Interviewer: The target is a thioesterase domain-containing protein from Clostridia, and the site is a set of strands with an adjoining loop.

The target sequence is: MAGTDIKKKLEKDALAKLLGVEILEVREGYAKTRVKVSKDLLNSLNTTHGAAIFAVADMALAAASNSYGQTAVALNVNITYLRATGEGTVLYATAEEENLTARTGLYRIVIRDEEGCKVAVAEGLVYRKK

The starting antibody Fv is: VH: EVQLVESGGDLVKPGGSLKLSCAASRFTSSSILDSWVRQTPDKRLEWVATINSYGSRKYYPDSVKGRFTISRDNAKNTLYLQMSSLRSEDTAMYYCARDEFFYLQYWGQGTSVTVSS VL: DVVMTQTPLSLPVSLGDQASISCRSSQSFDDSDDAYFFHWYLQKPGQSPKVLMYKTSIRASGVSDRFSGSGSGTDFTLKISRVEAEDLGVYFCSQKNKALVTFGAGTKLELK

With each chain numbered sequentially, how do they meet?

Designer: All structures and binding outcomes here come from computation, and none is a measurement. Heavy CDR-H1 and CDR-H2 cover target strand residues K32, R34, K36, V90 and Y92. Heavy F102 in CDR-H3 lies against target R112 and loop residues E114 and G116, with the light chain alongside.

Interviewer: What happens with heavy S29L, heavy N52T and light Y36M?

Designer: Predicted binding is reduced, so the start remains the incumbent, our best design so far. There, heavy N52 hydrogen-bonds to target E114, light Y36 rests on target R112, and heavy S29 is peripheral. Threonine may not reproduce asparagine's bond, but the mutant cannot be placed reliably enough to tell.

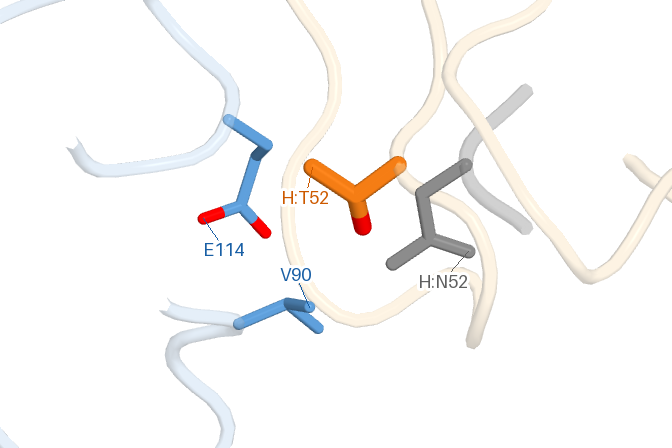
Heavy N52T is shown near target V90 and E114, with the old side chain gray, the new one orange and target residues blue. In every panel, a dashed line is a polar contact in that particular model; some don't hold up in repeat predictions, and the text doesn't count them.

Interviewer: What about heavy S30N, light F37Y and light A99K?

Designer: That is a large predicted loss. In the incumbent, heavy S30 makes a backbone hydrogen bond to target K32, light F37 lies on target G116, and light A99 grazes target E115. Without a dependable mutant structure, the cause stays open.

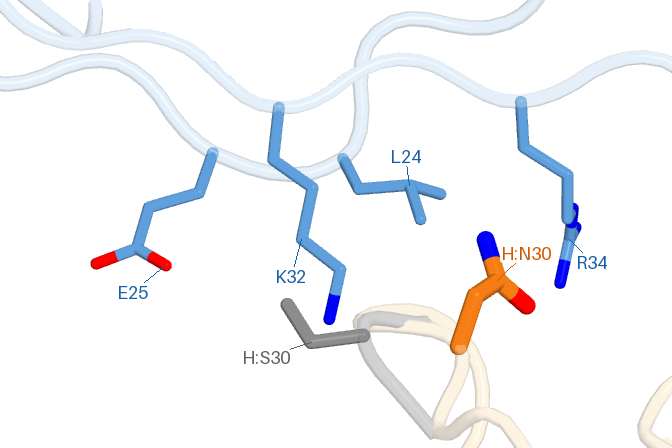
Heavy S30N is shown with target L24, E25, K32 and R34.

Interviewer: And heavy S56I, light F37Y and light K98Y?

Designer: This mutant is far inferior by the score, and its placement is also uncertain. Originally, heavy S56 skims target K36 and light K98 leans on target E115. Light F37Y is common to both large losses, so its added hydroxyl may be unwelcome near target G116.

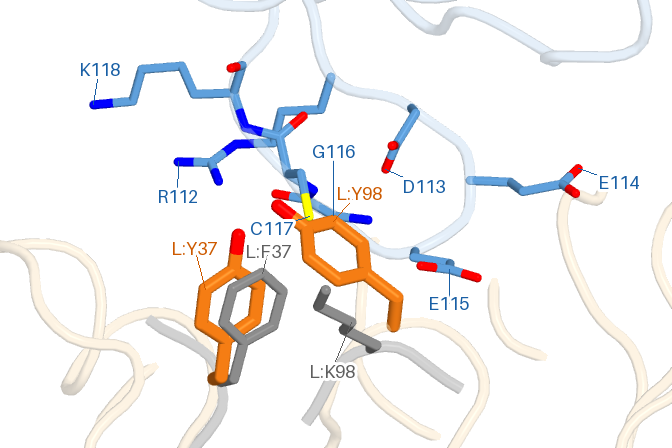
Light K98Y and F37Y are overlaid on the earlier design's pose beside target R112 through K118.

Interviewer: How do heavy I32T, S56D and F102Y fare?

Designer: Predicted binding is essentially unchanged, and the incumbent stays. Heavy D56 gains a salt bridge to target K36, and heavy Y102 keeps the ring packing while adding a hydrogen bond to the target D113 backbone. Heavy T32 holds target Y92 but loses isoleucine's contact with target E114. These effects may cancel.

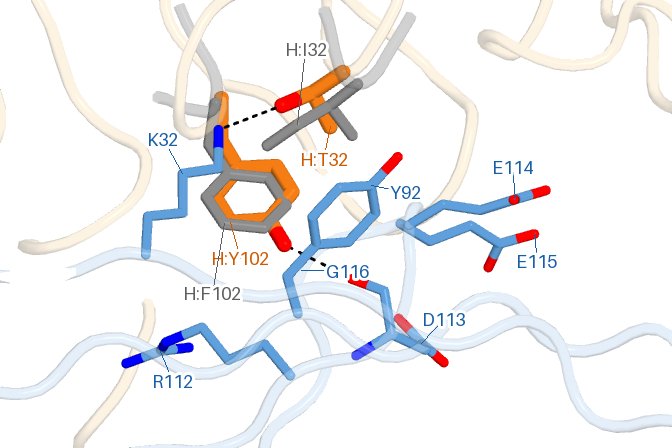
Heavy F102Y and I32T appear with target K32, Y92 and R112 through G116.

Interviewer: What comes of heavy S30N, R57K and F102W?

Designer: They bring a predicted gain, and all carry forward in the new incumbent. Heavy N30 adds a side-chain hydrogen bond to target K32. Heavy K57 forms a salt bridge with target E114, which arginine only brushes. Heavy W102 reaches target Y92, still covers target R112 and G116, and hydrogen-bonds to the backbone of target D113 and E114. A broad ring with a hydrogen-bond donor plausibly suits this junction of strand and loop, though the credit cannot be divided.

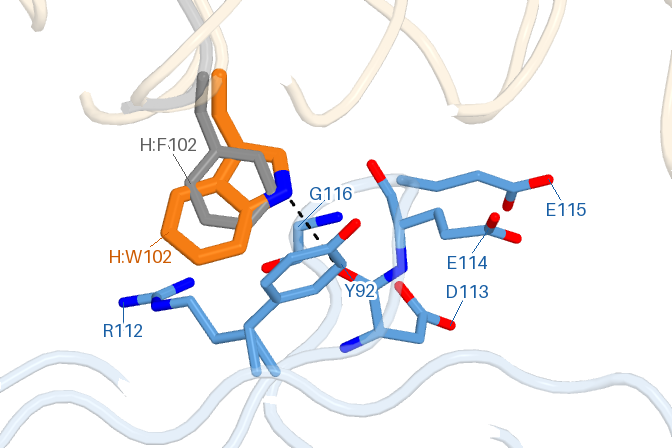
Heavy F102W is shown with target Y92 and R112 through G116.

Interviewer: From there, what do heavy L33Q, K57S and Y59G do?

Designer: They leave predicted binding about level and are not kept. Heavy position 33 stays marginal, and heavy G59 gives up a faint contact with target E115. Heavy S57 loses the salt bridge to target E114, which suggests that this bridge is dispensable.

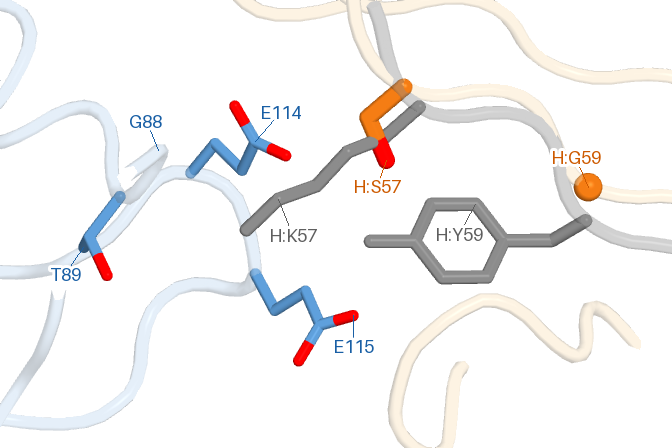
Heavy K57S and Y59G appear beside target G88, T89, E114 and E115.

Interviewer: How about heavy N52T, heavy W102Y and light K96L?

Designer: The combination is predicted to destabilize the complex. Heavy T52 touches target E114 without asparagine's hydrogen bond, and heavy Y102 loses target Y92 and the bond to the target E114 backbone. Light L96 only grazes target E115. Heavy N30 and S53 also lose bonds, and new packing elsewhere apparently fails to compensate.

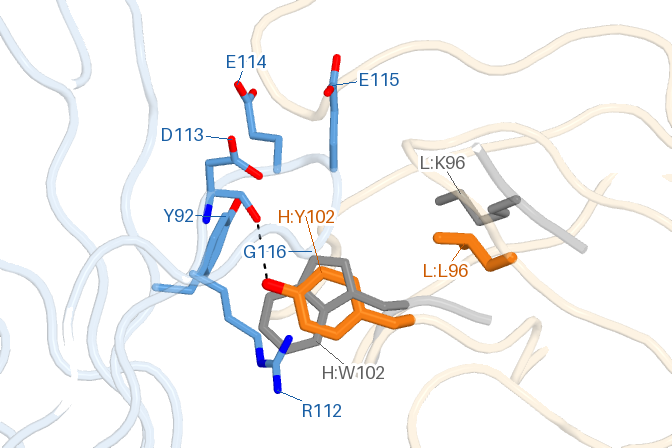
Heavy W102Y and light K96L are drawn with target Y92 and R112 through G116.

Interviewer: What follows from heavy L33V, heavy Y54V and light Y36G?

Designer: Predicted binding is sharply reduced, with no trustworthy arrangement to inspect. In the incumbent, heavy Y54 lies across target R34, K36 and V90 and hydrogen-bonds to target E22 and R34. Light Y36 covers and bonds to target R112, while heavy L33 hardly participates. Removing both rings probably strips away useful packing.

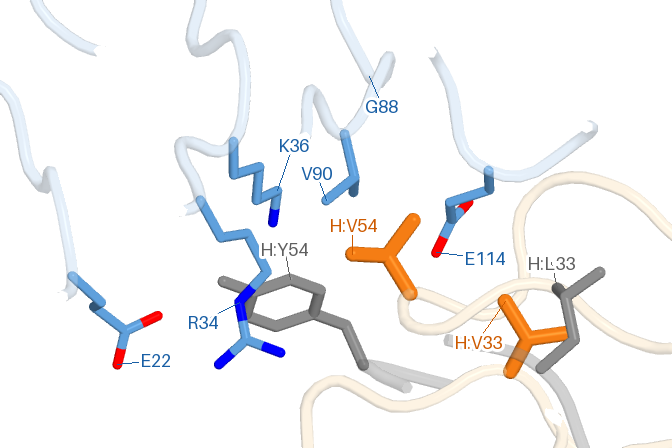
Heavy Y54V and L33V are shown with target E22, R34, K36, V90 and E114.

Interviewer: And heavy S29L, L33H and W102E?

Designer: The result is inferior by the score. Heavy L29 and H33 offer little contact, like their predecessors. Heavy E102 forms a salt bridge with target K32 but abandons tryptophan's packing and backbone bonds, and heavy N30 loses its bonds to that lysine. A charge pair seems a poor exchange for the ring.

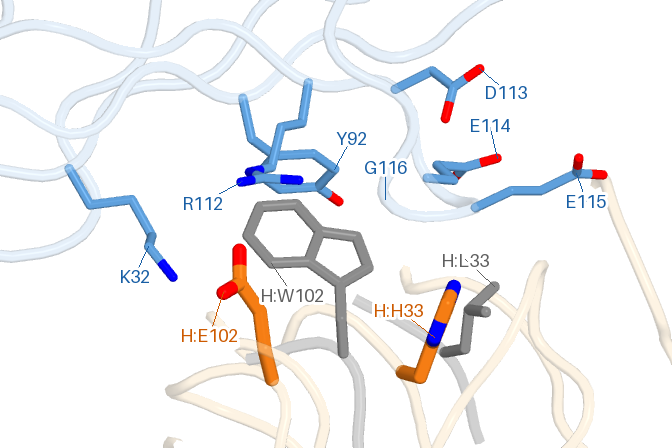
Heavy W102E and L33H appear with target K32, Y92 and R112 through G116.

Interviewer: What about heavy S53A, heavy S56D and light Y36M?

Designer: Predicted binding is improved, making this mutant the incumbent. Heavy D56 turns a glancing contact with target K36 into a salt bridge, and heavy K57 gains a bond to the target G88 backbone. Heavy A53 surrenders hydrogen bonds to target R34 and Y92, while light M36 stays against target R112 without tyrosine's bond. The new charge pair may help, but heavy S56D also occurs in an earlier neutral mutant, so its companions probably matter.

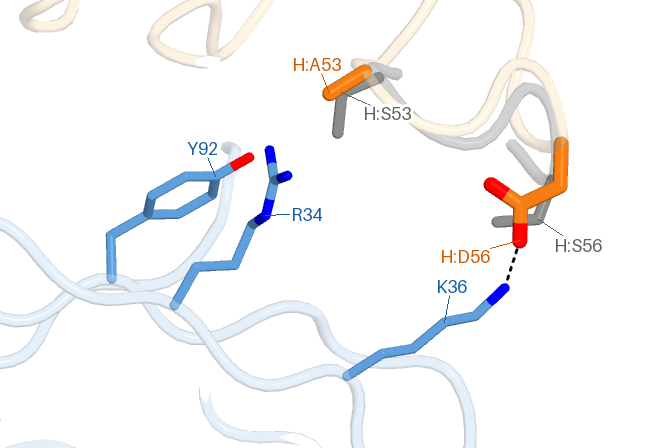
Heavy S53A and S56D are drawn beside target R34, K36 and Y92.

Interviewer: How do heavy S29L, I32V and Q105K compare?

Designer: They give a predicted loss. Heavy V32 keeps target Y92 but leaves target E114, while heavy position 29 stays peripheral and 105 makes no lasting contact. Elsewhere, heavy N30 and E100 lose bonds to target K32, and heavy W102 comes off target Y92. The substitutions may shift the binding loops indirectly.

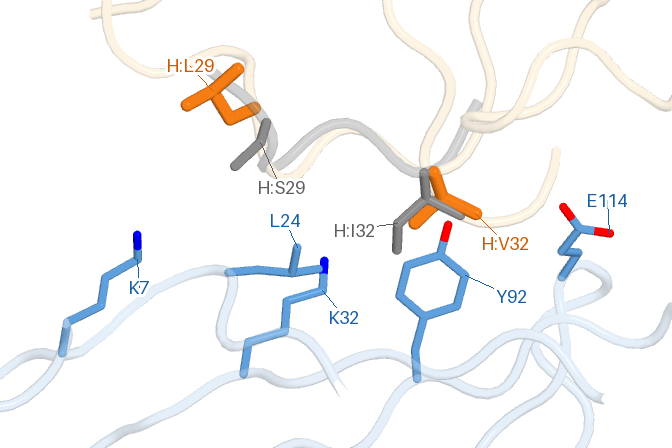
Heavy I32V and S29L are shown with target K7, L24, K32, Y92 and E114.

Interviewer: What is the effect of heavy N52D, heavy E100M and light F37Y?

Designer: They are predicted to destabilize the complex severely. Heavy D52 replaces a hydrogen bond to target E114 with a nearby negative charge, a likely source of repulsion. Heavy M100 keeps the backbone bond to target K32, though heavy N30 loses its side-chain bond there. Light Y37 still rests on target G116, so its contacts do not explain its recurrence in large losses.

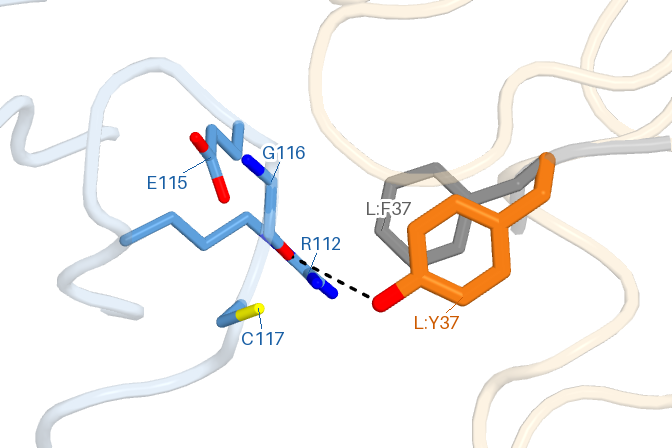
Light F37Y appears with target R112, E115, G116 and C117.

Interviewer: And heavy I32A, L33G and K57Q?

Designer: By the score, that mutant is far inferior. Heavy A32 loses the packing on target Y92 and E114, heavy Q57 loses lysine's links to target G88 and E114, and heavy N30 no longer bonds to target K32. Heavy G33 drops only a faint contact but may loosen CDR-H1. Since an earlier mutant tolerates serine at heavy 57, I suspect the CDR-H1 substitutions more.

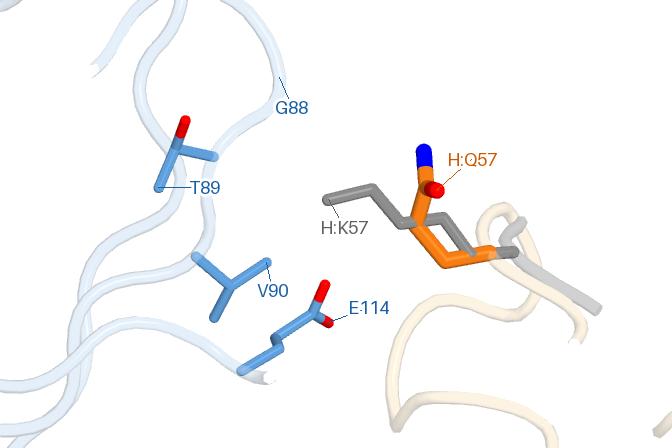
Heavy K57Q is drawn with target G88, T89, V90 and E114.

Interviewer: What happens with heavy I32V, heavy Y54F and light M36N?

Designer: There is no clear predicted change, so the incumbent stands. Heavy V32 here retains both target Y92 and E114. Heavy F54 loses the hydrogen bonds to target E22 and R34 but preserves the packing, and light N36 lets go of target R112. The ring at heavy 54 appears to matter more than its hydroxyl.

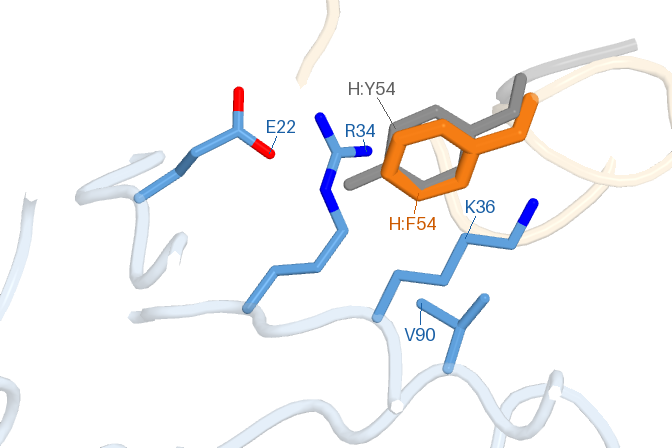
Heavy Y54F is shown with target E22, R34, K36 and V90.

Interviewer: How about heavy S31T, Y54F and E100D?

Designer: Predicted binding is reduced. Heavy F54 again packs without hydrogen bonds. Heavy T31 gains a backbone bond to target R34, and heavy D100 trades a backbone bond for a salt bridge with target K32. However, heavy N30 loses its bonds to that lysine, and heavy I32 leaves target E114. This disturbance of CDR-H1 may outweigh the additions.

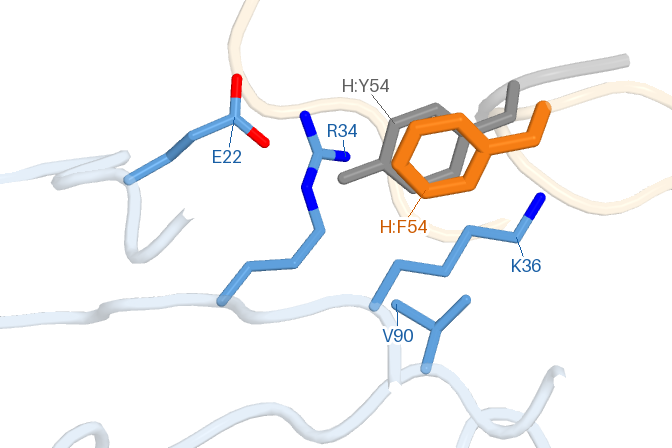
Heavy Y54F appears in this mutant beside target E22, R34, K36 and V90.

Interviewer: Which design is best overall?

Designer: The one carrying heavy S30N, S53A, S56D, R57K and F102W with light Y36M. It is far superior to the start by the score, and its interface is predicted with moderate confidence.

Its sequence is: VH: EVQLVESGGDLVKPGGSLKLSCAASRFTSNSILDSWVRQTPDKRLEWVATINAYGDKKYYPDSVKGRFTISRDNAKNTLYLQMSSLRSEDTAMYYCARDEFWYLQYWGQGTSVTVSS VL: DVVMTQTPLSLPVSLGDQASISCRSSQSFDDSDDAMFFHWYLQKPGQSPKVLMYKTSIRASGVSDRFSGSGSGTDFTLKISRVEAEDLGVYFCSQKNKALVTFGAGTKLELK

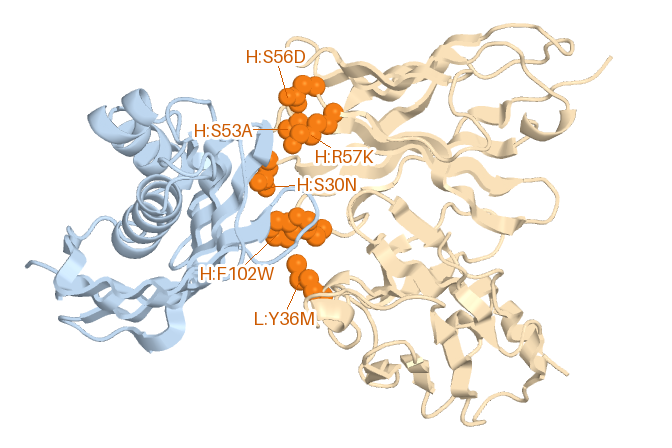
The whole final complex shows the target in pale blue and the binder in pale orange, with side chains that differ from the start as orange spheres.

Interviewer: So what does this target want from a binder?

Designer: The predictions favor aromatic rings at heavy 102 and 54: tryptophan spanning target Y92, R112 and the loop backbone, and tyrosine or phenylalanine over target R34, K36 and V90. They favor asparagines at heavy 30 and 52 to hydrogen-bond with target K32 and E114, and a branched side chain at heavy 32 against target Y92. Heavy D56, heavy K57 and light D33 complement the charges of target K36, E114 and R112, although heavy K57 looks replaceable and light D33 is never varied. Light 37 fares best as phenylalanine against target G116.

They disfavor an acid at heavy 52 or 102, tyrosine at light 37, leucine at heavy 29, cutting heavy 32 and 33 down to tiny residues, and losing the heavy 54 ring. Because every substitution comes with others, each of these preferences remains an inference.